# Supplementary Note: Stepwise mutation of an 81-residue minibinder against a TIM barrel domain protein

The surface covered by the binder combines a greasy helical face, the target's first strand, and a patch around an exposed tryptophan, with charged residues at its margins. It belongs to a xylose isomerase-like TIM barrel domain-containing protein from Thermoprotei. Structures and binding changes alike are a computational model's predictions; none was observed in an experiment.

Target sequence: MMVLGSPRQRSSLPGQSREEAWALLRGSLREAARLAEDHGVVIALEPLAKHLTDMINTVDEALRMIKEVGSPALAVHLDVYSMADEGRPYREIIGRAGGLLVHFHANDTNGLGPGMGDADYREILNALREVGYRGWLSVEVLKEVEDPVAVAKASVEYLRSLLHE

Starting binder sequence: MSIEALIRKLGNKRQKISVEIGEFVVEVPDDEVYEIVKSLLPPEDQERLEYLQRIRRKLLEIFRRYGFPGIPLIIVMRVRR

Folding the sequences together gives this model.
């Protein structure tokens, strides 16, 4: 699969209305999705925090784009850091993505690894179970750290302890 | 390929670690990471990554034509352990 993150590169340009930028992004995704279908590739849209971009900030906006494009090649990717910006419970955001959720980045509200900030990972993991998510929990640390191997190992151990695996 | 060795080569900003029993996922955000990851993979996985990279480049050209140059598409590929 491929994940479309890309805050600055998908954002509206100076003097461009958000409606104009949305239509261009939709057109590009419609053509990209046709190519992706031909090759059995999924493109997962990632809603991003409002300070990162003005194009697709919520799960509902990602679902709107998927509906407007109308391709089975489009799906949803969620990131804990950016979900916190929606101001909704994680269970509600994950529930809205439902069966369209194909990839997930585990980080925290402070941009560090899972369990290092304020996110309720028991709520998050319960919500993932409720929608039947069987994809990956990929650790994504957004800040530079002194020992990235140690942070990666601690993050995996934390997630595994909550999953009992 | 060792996850620890991969993290050390790429640093903490360029590679994400996925956890699933018996399998790993590599995330390839750009051409620099592509070359590093490809060099560490066995031949069968190299062929799969090369295929996905060709598709990624075609998708990037589509986005460029619509006015989105340099849009990062992150390849997410399962790697056998």
């Amino acid at each position: 699969m491929m994940v479309l993150g890309s805050p600055r590169q998908r954002s509206s340009l100076p003097g461009q209305s958000r409606e104009e930028a949305w239509a261009l992004l939709r057109g590009s995704l419609r053509e990209a999705a046709r190519l992706a279908e031909d090759h059995g590739v999924v493109i997962a849209l990632e809603p991003l925090a409002k300070h990162l971009t003005d194009m697709i900030n919520t799960v509902d906006e990602a679902l709107r784009m998927i509906k407007e494009v109308g391709s089975p090649a489009l799906a949803v990717h969620l990131d804990v850091y950016s979900m916190a910006d929606e101001g909704r419970p994680y269970r509600e955001i994950i529930g809205r993505a439902g069966g369209l959720l194909v990839h997930f980045h585990a980080n925290d509200t402070n941009g560090l690894g899972p369990g290092m900030g304020d996110a309720d990972y028991r709520e998050i993991l319960n919500a993932l179970r409720e929608v039947g998510y069987r994809g990956w929990l990929s650790v994504e640390v957004l800040k530079e750290v002194e020992d990235p191997v140690a942070v990666a190992k601690a993050s995996v151990e934390y997630l595994r302890s909550l999953l009992h695996e | 390929m060792s996850i620890e060795a991969l993290i050390r080569k790429l640093g903490n900003k360029r590679q994400k670690i996925s956890v699933e029993i018996g399998e790993f996922v590599v995330e390839v955000p750009d051409d620099e990471v592509y070359e590093i990851v490809k060099s560490l993979l066995p031949p069968e996985d190299q062929e799969r990554l090369e295929y996905l990279q060709r598709i990624r480049r075609k998708l990037l050209e589509i986005f460029r034509r619509y006015g989105f140059p340099g849009i990062p598409l992150i390849i997410v590929m399962r790697v056998r352990r």

In the starting model, the binder's second helix lay against the target's Ala32, Leu35 and Ser28, with Phe68 just beyond it among the target's Arg10, Leu24, Leu25 and Ser28. The binder's third strand paired through its backbone with the target's Met1 and Val3. Several binder residues, including Glu20 and Val25, met the target's Trp136.

Each step tested two mutations together on the working design. A pair was carried forward only if predicted binding improved; otherwise the next step returned to the same working design.

## Ile17 to Tyr and Ile71 to Val

The predicted affinity of the Ile17 to Tyr, Ile71 to Val variant for the target was maintained. In a binder loop, Tyr17 kept the backbone hydrogen bond with the target's Val139 and the packing on Ala152, and added packing on Val139. Val71, in a later loop, kept Leu4 and Gln9 but lost Ser6. These small exchanges may have offset one another.

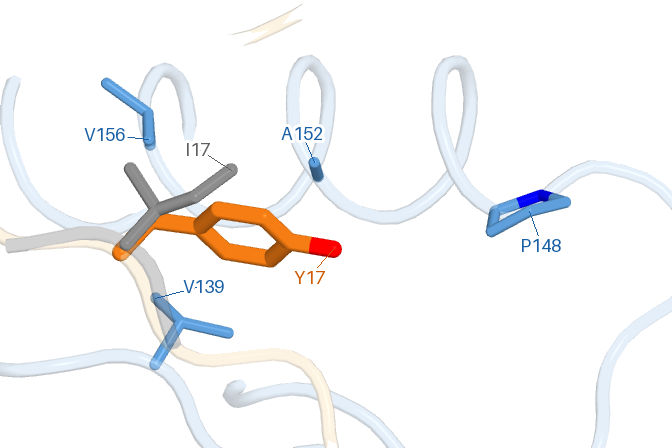
Binder mutation Ile17 to Tyr, with the old side chain in gray, the new one in orange, and the target's Val139, Pro148, Ala152 and Val156 in blue. The close-ups each come from a single predicted structure, whose polar contacts are dashed; the text follows the consensus of the predictions, so the two can differ.

## Val19 to Leu and Tyr51 to Glu

Computed for Val19 to Leu and Tyr51 to Glu: unaltered binding to the target. Loop residue Leu19 gained a backbone hydrogen bond with the target's Leu137 and packed on Val156 and Leu159, giving up Arg160. On the second helix, Glu51 lost Tyr51's hydrogen bond to the target's His39. The gains at one site possibly balanced the loss at the other.

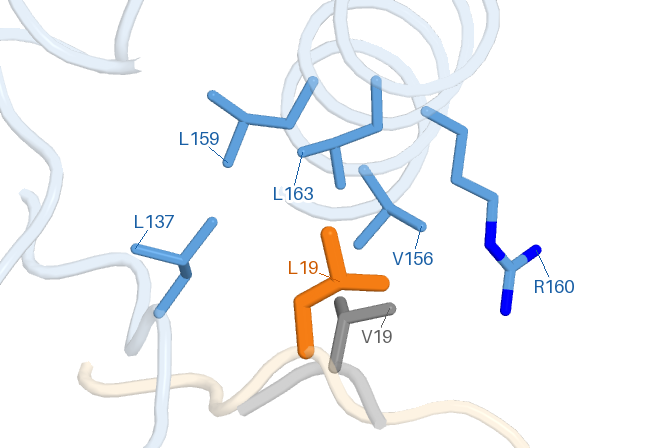
Binder mutation Val19 to Leu near the target's Leu137, Val156, Leu159, Arg160 and Leu163.

## Ile75 to Arg and Arg78 to Met

The Ile75 to Arg, Arg78 to Met variant looked, by prediction, like a worse binder than the working design. Both residues sit on the third strand. Ile75 had packed on the target's Met2, whereas Arg75 packed on His103 instead. Met78 lost Arg78's contact with Trp136, and the binder's Ile71 let go of the target's Leu4 and Gln9. A charged side chain probably suits the greasy Met2 poorly, though the pair was not separated.

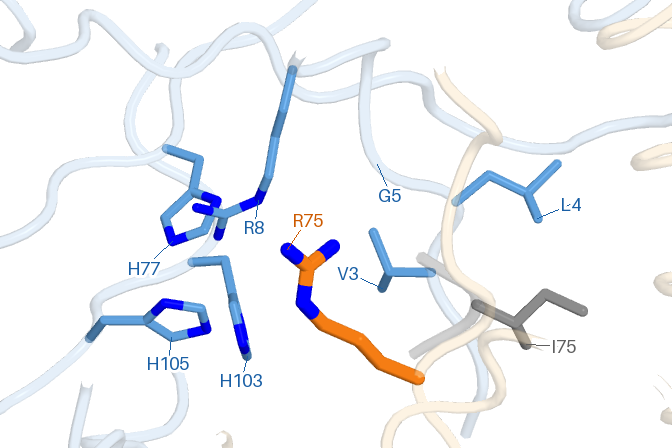
Binder mutation Ile75 to Arg, with the target's Val3, Leu4, Gly5, Arg8, His77, His103 and His105.

## Glu20 to Arg and Ile74 to Tyr

For Glu20 to Arg with Ile74 to Tyr, predicted affinity was maintained. Arg20, in a loop, still packed on the target's Trp136, and its side chain hydrogen-bonded to the backbone of Arg134. Tyr74, on the third strand, kept the backbone pairing with the target's Val3 and also packed on it. Neither addition changed the predicted outcome, perhaps because the main contacts were already in place.

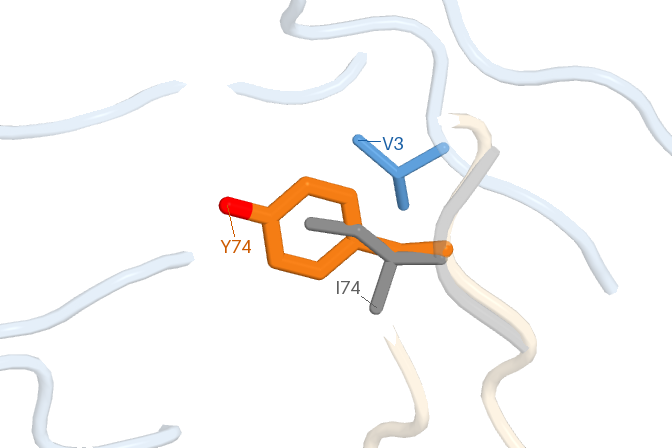
Binder mutation Ile74 to Tyr beside the target's Val3.

## Tyr51 to Leu and Ile55 to Leu

Computed for Tyr51 to Leu and Ile55 to Leu: no change in binding to the target. Both residues lie on the second helix. Leu51 lost the hydrogen bond to the target's His39, while Leu55 kept Met2 and His39 and reached Leu35 and Val41. Elsewhere, binder residues Ser18, Leu59 and Ile62 each lost a contact. Leucine and isoleucine are similarly greasy, which may explain why position 55 accepted the exchange.

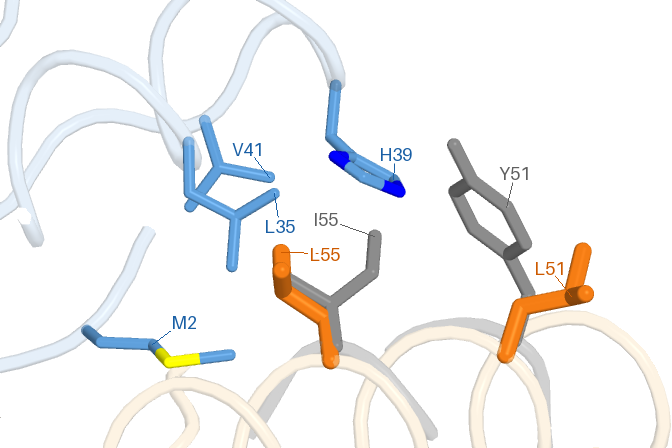
Binder mutations Tyr51 to Leu and Ile55 to Leu, facing the target's Met2, Leu35, His39 and Val41.

## Val25 to Leu and Pro72 to Glu

The Val25 to Leu, Pro72 to Glu variant was predicted to be a better binder than the working design, and both mutations were carried forward. Leu25, on the second strand, still packed on the target's Trp136. In the loop before the third strand, Pro72 had packed on the target's Ser6 and Gln9; Glu72 instead made a backbone hydrogen bond to Ser6. Replacing proline, whose ring restricts its backbone, may have allowed that bond. The binder's Leu52, Ile71 and Ile74 also gained contacts with the target's Met2, Arg10 and Val3, so credit cannot be divided.

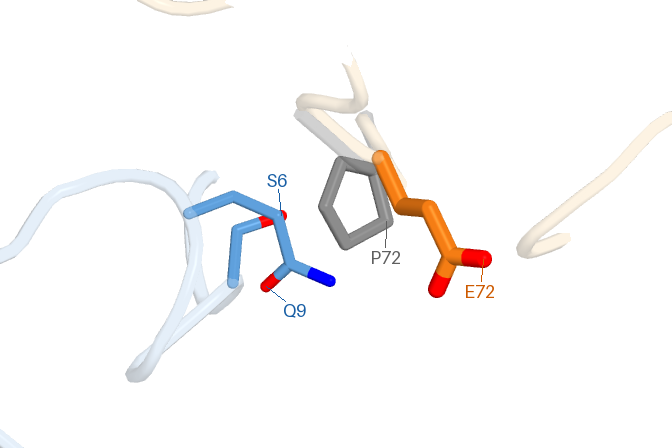
Binder mutation Pro72 to Glu at the target's Ser6 and Gln9.

## Tyr51 to Lys and Phe63 to Leu

The predicted affinity of the Tyr51 to Lys, Phe63 to Leu variant decreased. On the second helix, Lys51 lost the hydrogen bond to the target's His39. One stretch further along, Phe63 had packed on the target's Leu4, Ser28, Leu29 and Ala32; Leu63 kept only Ser28 and Ala32. The smaller side chain probably filled this greasy site less well. Other losses of the His39 bond had been tolerated, but lysine itself was not tested alone.

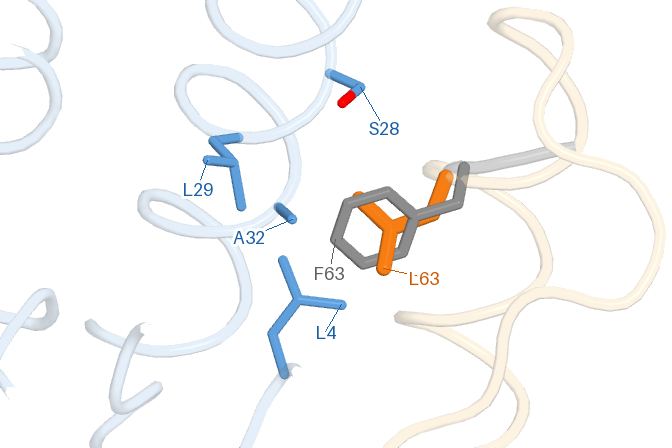
Binder mutation Phe63 to Leu among the target's Leu4, Ser28, Leu29 and Ala32.

## Lys58 to Arg and Arg78 to Gly

Computed for Lys58 to Arg and Arg78 to Gly: unaltered binding to the target. Arg58, on the second helix, kept its packing on the target's Leu35 and added a hydrogen bond to His39. Gly78, on the third strand, had only a slight contact left with Trp136. Elsewhere, the binder's Arg14 formed a salt bridge with the target's Glu140. The new polar contacts may have made up for the lost packing.

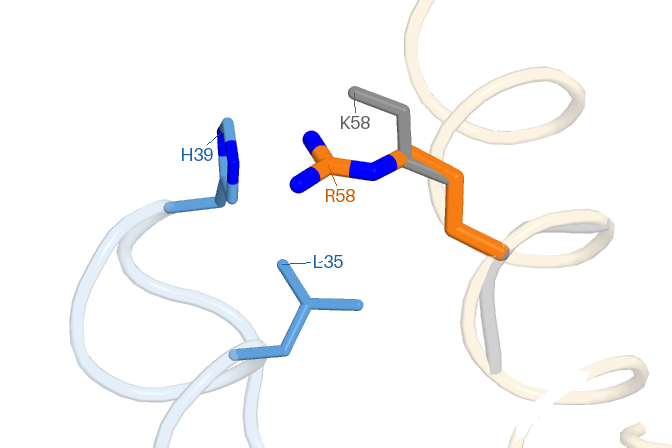
Binder mutation Lys58 to Arg near the target's Leu35 and His39.

## Ser18 to Ala and Tyr66 to Arg

The Ser18 to Ala, Tyr66 to Arg variant looked, in the model, like neither a better nor a worse binder than the working design. Ala18, in a loop, kept the target's Trp136 but lost the packing and hydrogen bond to Ser138. At the end of the second helix, Arg66 still packed on the target's Gly27, Ser28 and Glu31, and a salt bridge to Glu31 replaced tyrosine's hydrogen bond. Keeping those three neighbors covered may be what mattered at position 66.

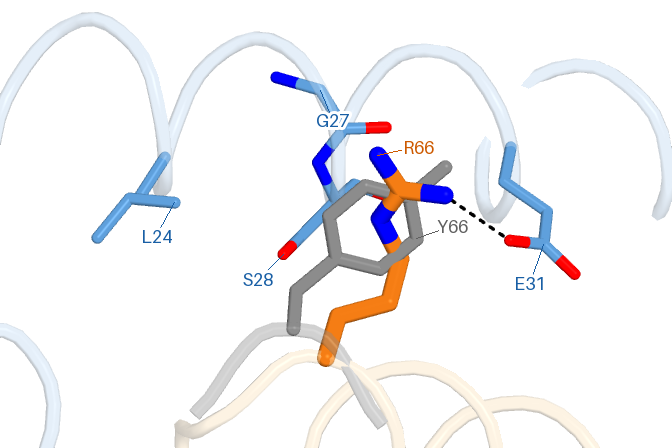
Binder mutation Tyr66 to Arg, with the target's Leu24, Gly27, Ser28 and Glu31, in the variant that also carries Ala18.

## Ser18 to Ile and Tyr66 to Arg

With Ser18 to Ile and Tyr66 to Arg, predicted affinity was maintained. Ile18 lost the target's Trp136 and the hydrogen bond to Ser138, leaving only light contact with Ser138 and Val139. Arg66 again covered Gly27, Ser28 and Glu31 with a salt bridge to Glu31, and its side chain also hydrogen-bonded to the backbone of Gly27. The arginine's contacts possibly compensated for the loss at position 18.

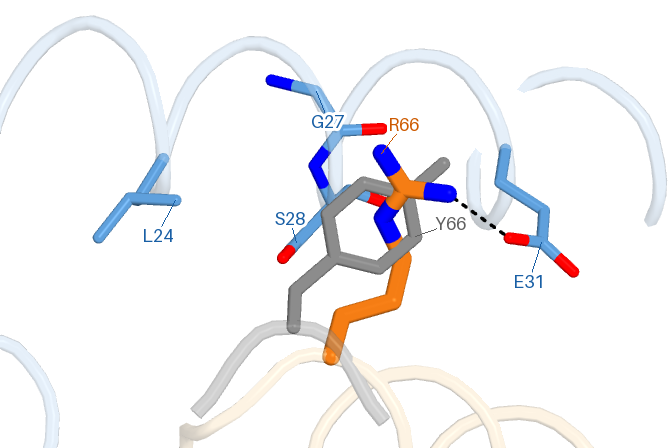
Binder mutation Tyr66 to Arg, with the target's Leu24, Gly27, Ser28 and Glu31, in the variant that also carries Ile18.

## Glu20 to Met and Phe68 to Val

Computed for Glu20 to Met and Phe68 to Val: weaker binding to the target. Loop residue Met20 still packed on the target's Trp136. Phe68, in the loop after the second helix, had packed on the target's Arg10, Leu24, Leu25 and Ser28; Val68 made only slight contact with Gln9, Arg10 and Ser28. Valine was probably too small to replace the aromatic ring, although Met20 may have contributed.

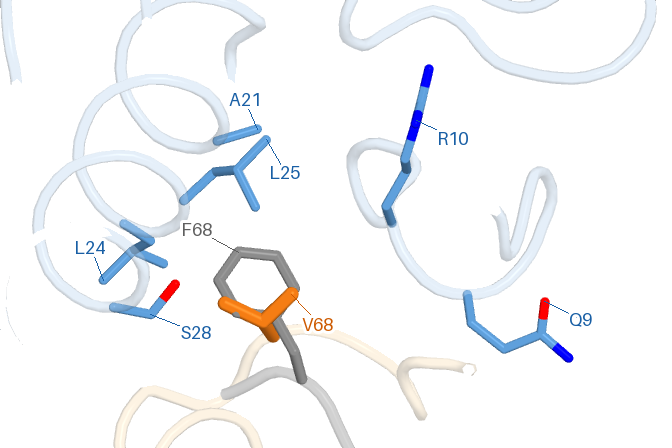
Binder mutation Phe68 to Val around the target's Gln9, Arg10, Ala21, Leu24, Leu25 and Ser28.

## Ile17 to Ser and Val19 to Gly

The Ile17 to Ser, Val19 to Gly variant looked, by prediction, like a better binder than the working design, and both mutations were carried forward. In this loop, Ile17 had only grazed the target's Ser138 and Val139, and Ser17 made no lasting contact. Val19 had lightly touched Trp136 and Arg160; Gly19 kept just the first. The binder's Arg78 also lost packing on Trp136. These contacts do not explain the gain.

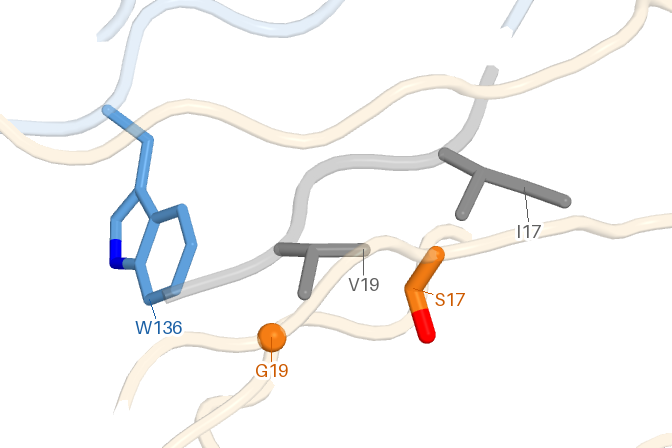
Binder mutations Ile17 to Ser and Val19 to Gly by the target's Trp136.

## Tyr66 to Arg and Arg78 to Lys

The predicted affinity of the Tyr66 to Arg, Arg78 to Lys variant was maintained. Arg66 kept the target's Gly27, Ser28 and Glu31, again exchanging a hydrogen bond to Glu31 for a salt bridge. Lys78, on the third strand, packed on Trp136, which Arg78 had only grazed. Meanwhile the binder's Ile62 lost Ser28 and its Phe63 lost Leu4, which may have cancelled the gain.

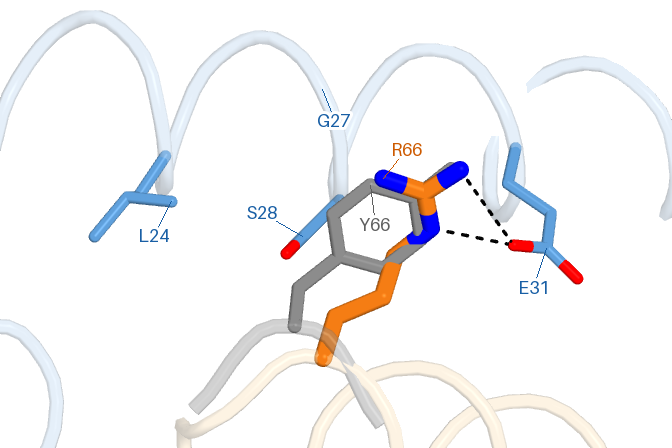
Binder mutation Tyr66 to Arg, with the target's Leu24, Gly27, Ser28 and Glu31, in the variant that also carries Lys78.

## Leu6 to Ala and Phe68 to Asp

Computed for Leu6 to Ala and Phe68 to Asp: far weaker binding to the target. Ala6, on the first strand, lost a slight contact with the target's Val139. Asp68 abandoned Arg10, Leu24, Leu25 and Ser28, keeping only a light touch on Gln9, and the whole binder shifted in the model. A small, charged side chain likely suits the greasy surface around Leu24 and Leu25 badly, but Ala6 was not tested separately.

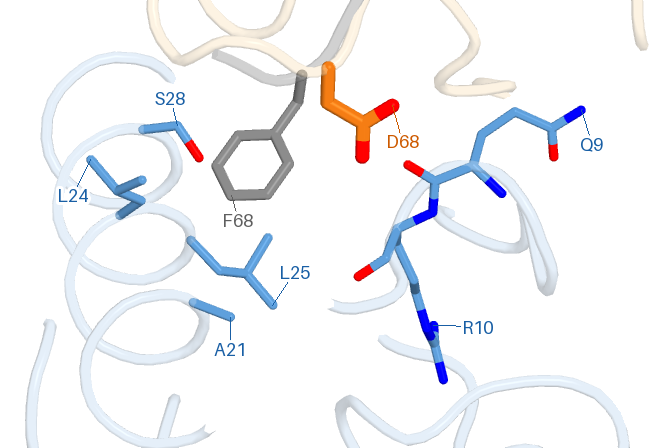
Binder mutation Phe68 to Asp around the target's Gln9, Arg10, Ala21, Leu24, Leu25 and Ser28.

## Met1 to Leu and Tyr66 to Phe

The Met1 to Leu, Tyr66 to Phe variant looked, in the model, like neither a better nor a worse binder than the working design. Leu1, at the binder's start, lost Met1's packing on the target's Leu128, Tyr133 and Leu137, and the modelled pose shifted. Phe66 lost the hydrogen bond to Glu31 but still packed on Gly27, Ser28 and Glu31. That retained packing may explain why phenylalanine was tolerated.

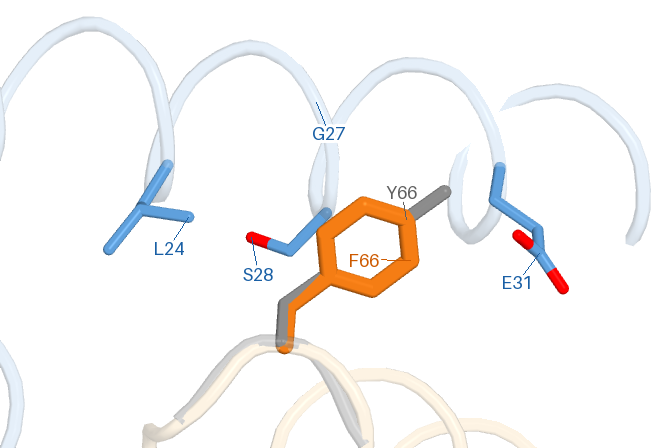
Binder mutation Tyr66 to Phe, with the target's Leu24, Gly27, Ser28 and Glu31.

## Arg8 to Asn and Gly11 to Asp

For Arg8 to Asn with Gly11 to Asp, predicted affinity was maintained. Both lie in a binder loop. Position 8 had no lasting target contact before or after, while position 11 exchanged a slight touch on the target's Glu144 for one on Pro148. Such marginal contacts probably contributed little, even though the modelled pose shifted.

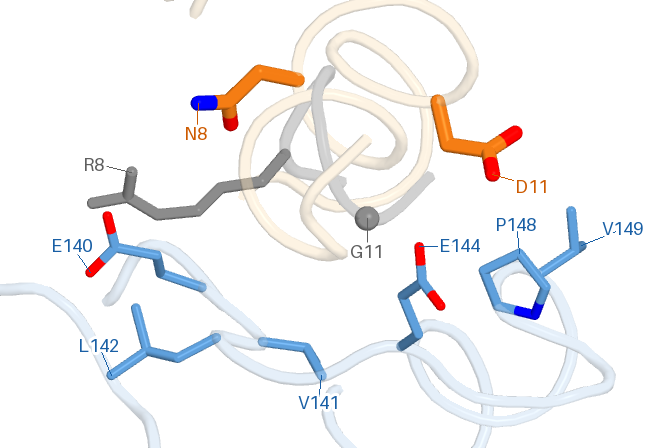
Binder mutations Arg8 to Asn and Gly11 to Asp near the target's Glu140, Val141, Leu142, Glu144, Pro148 and Val149.

## The resulting design

The overall best was the design carrying Ile17 to Ser, Val19 to Gly, Val25 to Leu and Pro72 to Glu. It was predicted to bind far better than the starting design, and its interface was modelled with confidence.

Final binder sequence: MSIEALIRKLGNKRQKSSGEIGEFLVEVPDDEVYEIVKSLLPPEDQERLEYLQRIRRKLLEIFRRYGFPGIELIIVMRVRR

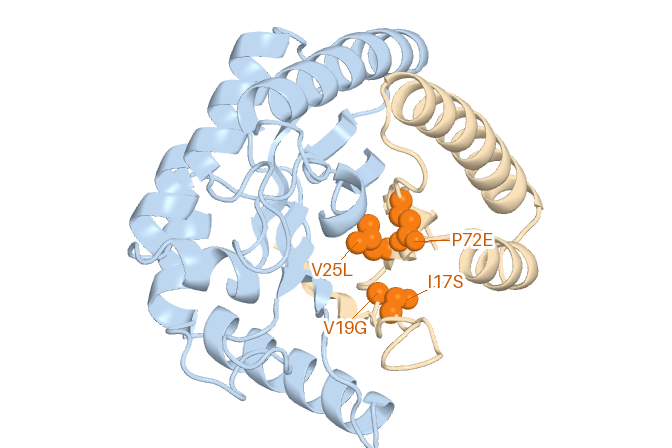
The whole final complex, with the target in pale blue, the binder in pale orange, and the side chains that differ from the start as orange spheres.

## What this target wants from a binder

The predictions favor a large aromatic side chain at binder position 68, against the target's Leu24 and Leu25: both pairs that replaced Phe68, with valine or aspartate, fared worse. They also favor phenylalanine at 63, near Leu4 and Leu29, and a greasy residue at 75, over Met2. Each of those rests on a single paired step, so some doubt remains.

At position 66, tyrosine, arginine and phenylalanine all appeared acceptable, and each covered Gly27, Ser28 and Glu31. Position 51 tolerated loss of its His39 hydrogen bond in two pairs, and position 55 accepted leucine.

Glutamate at 72 with leucine at 25, and serine at 17 with glycine at 19, are favored as pairs; which member matters is unresolved. The second pair also suggests that more contact is not always better in the model. The clearest things to avoid are a small or charged residue at 68 and, more tentatively, a charge at 75 or a smaller side chain at 63.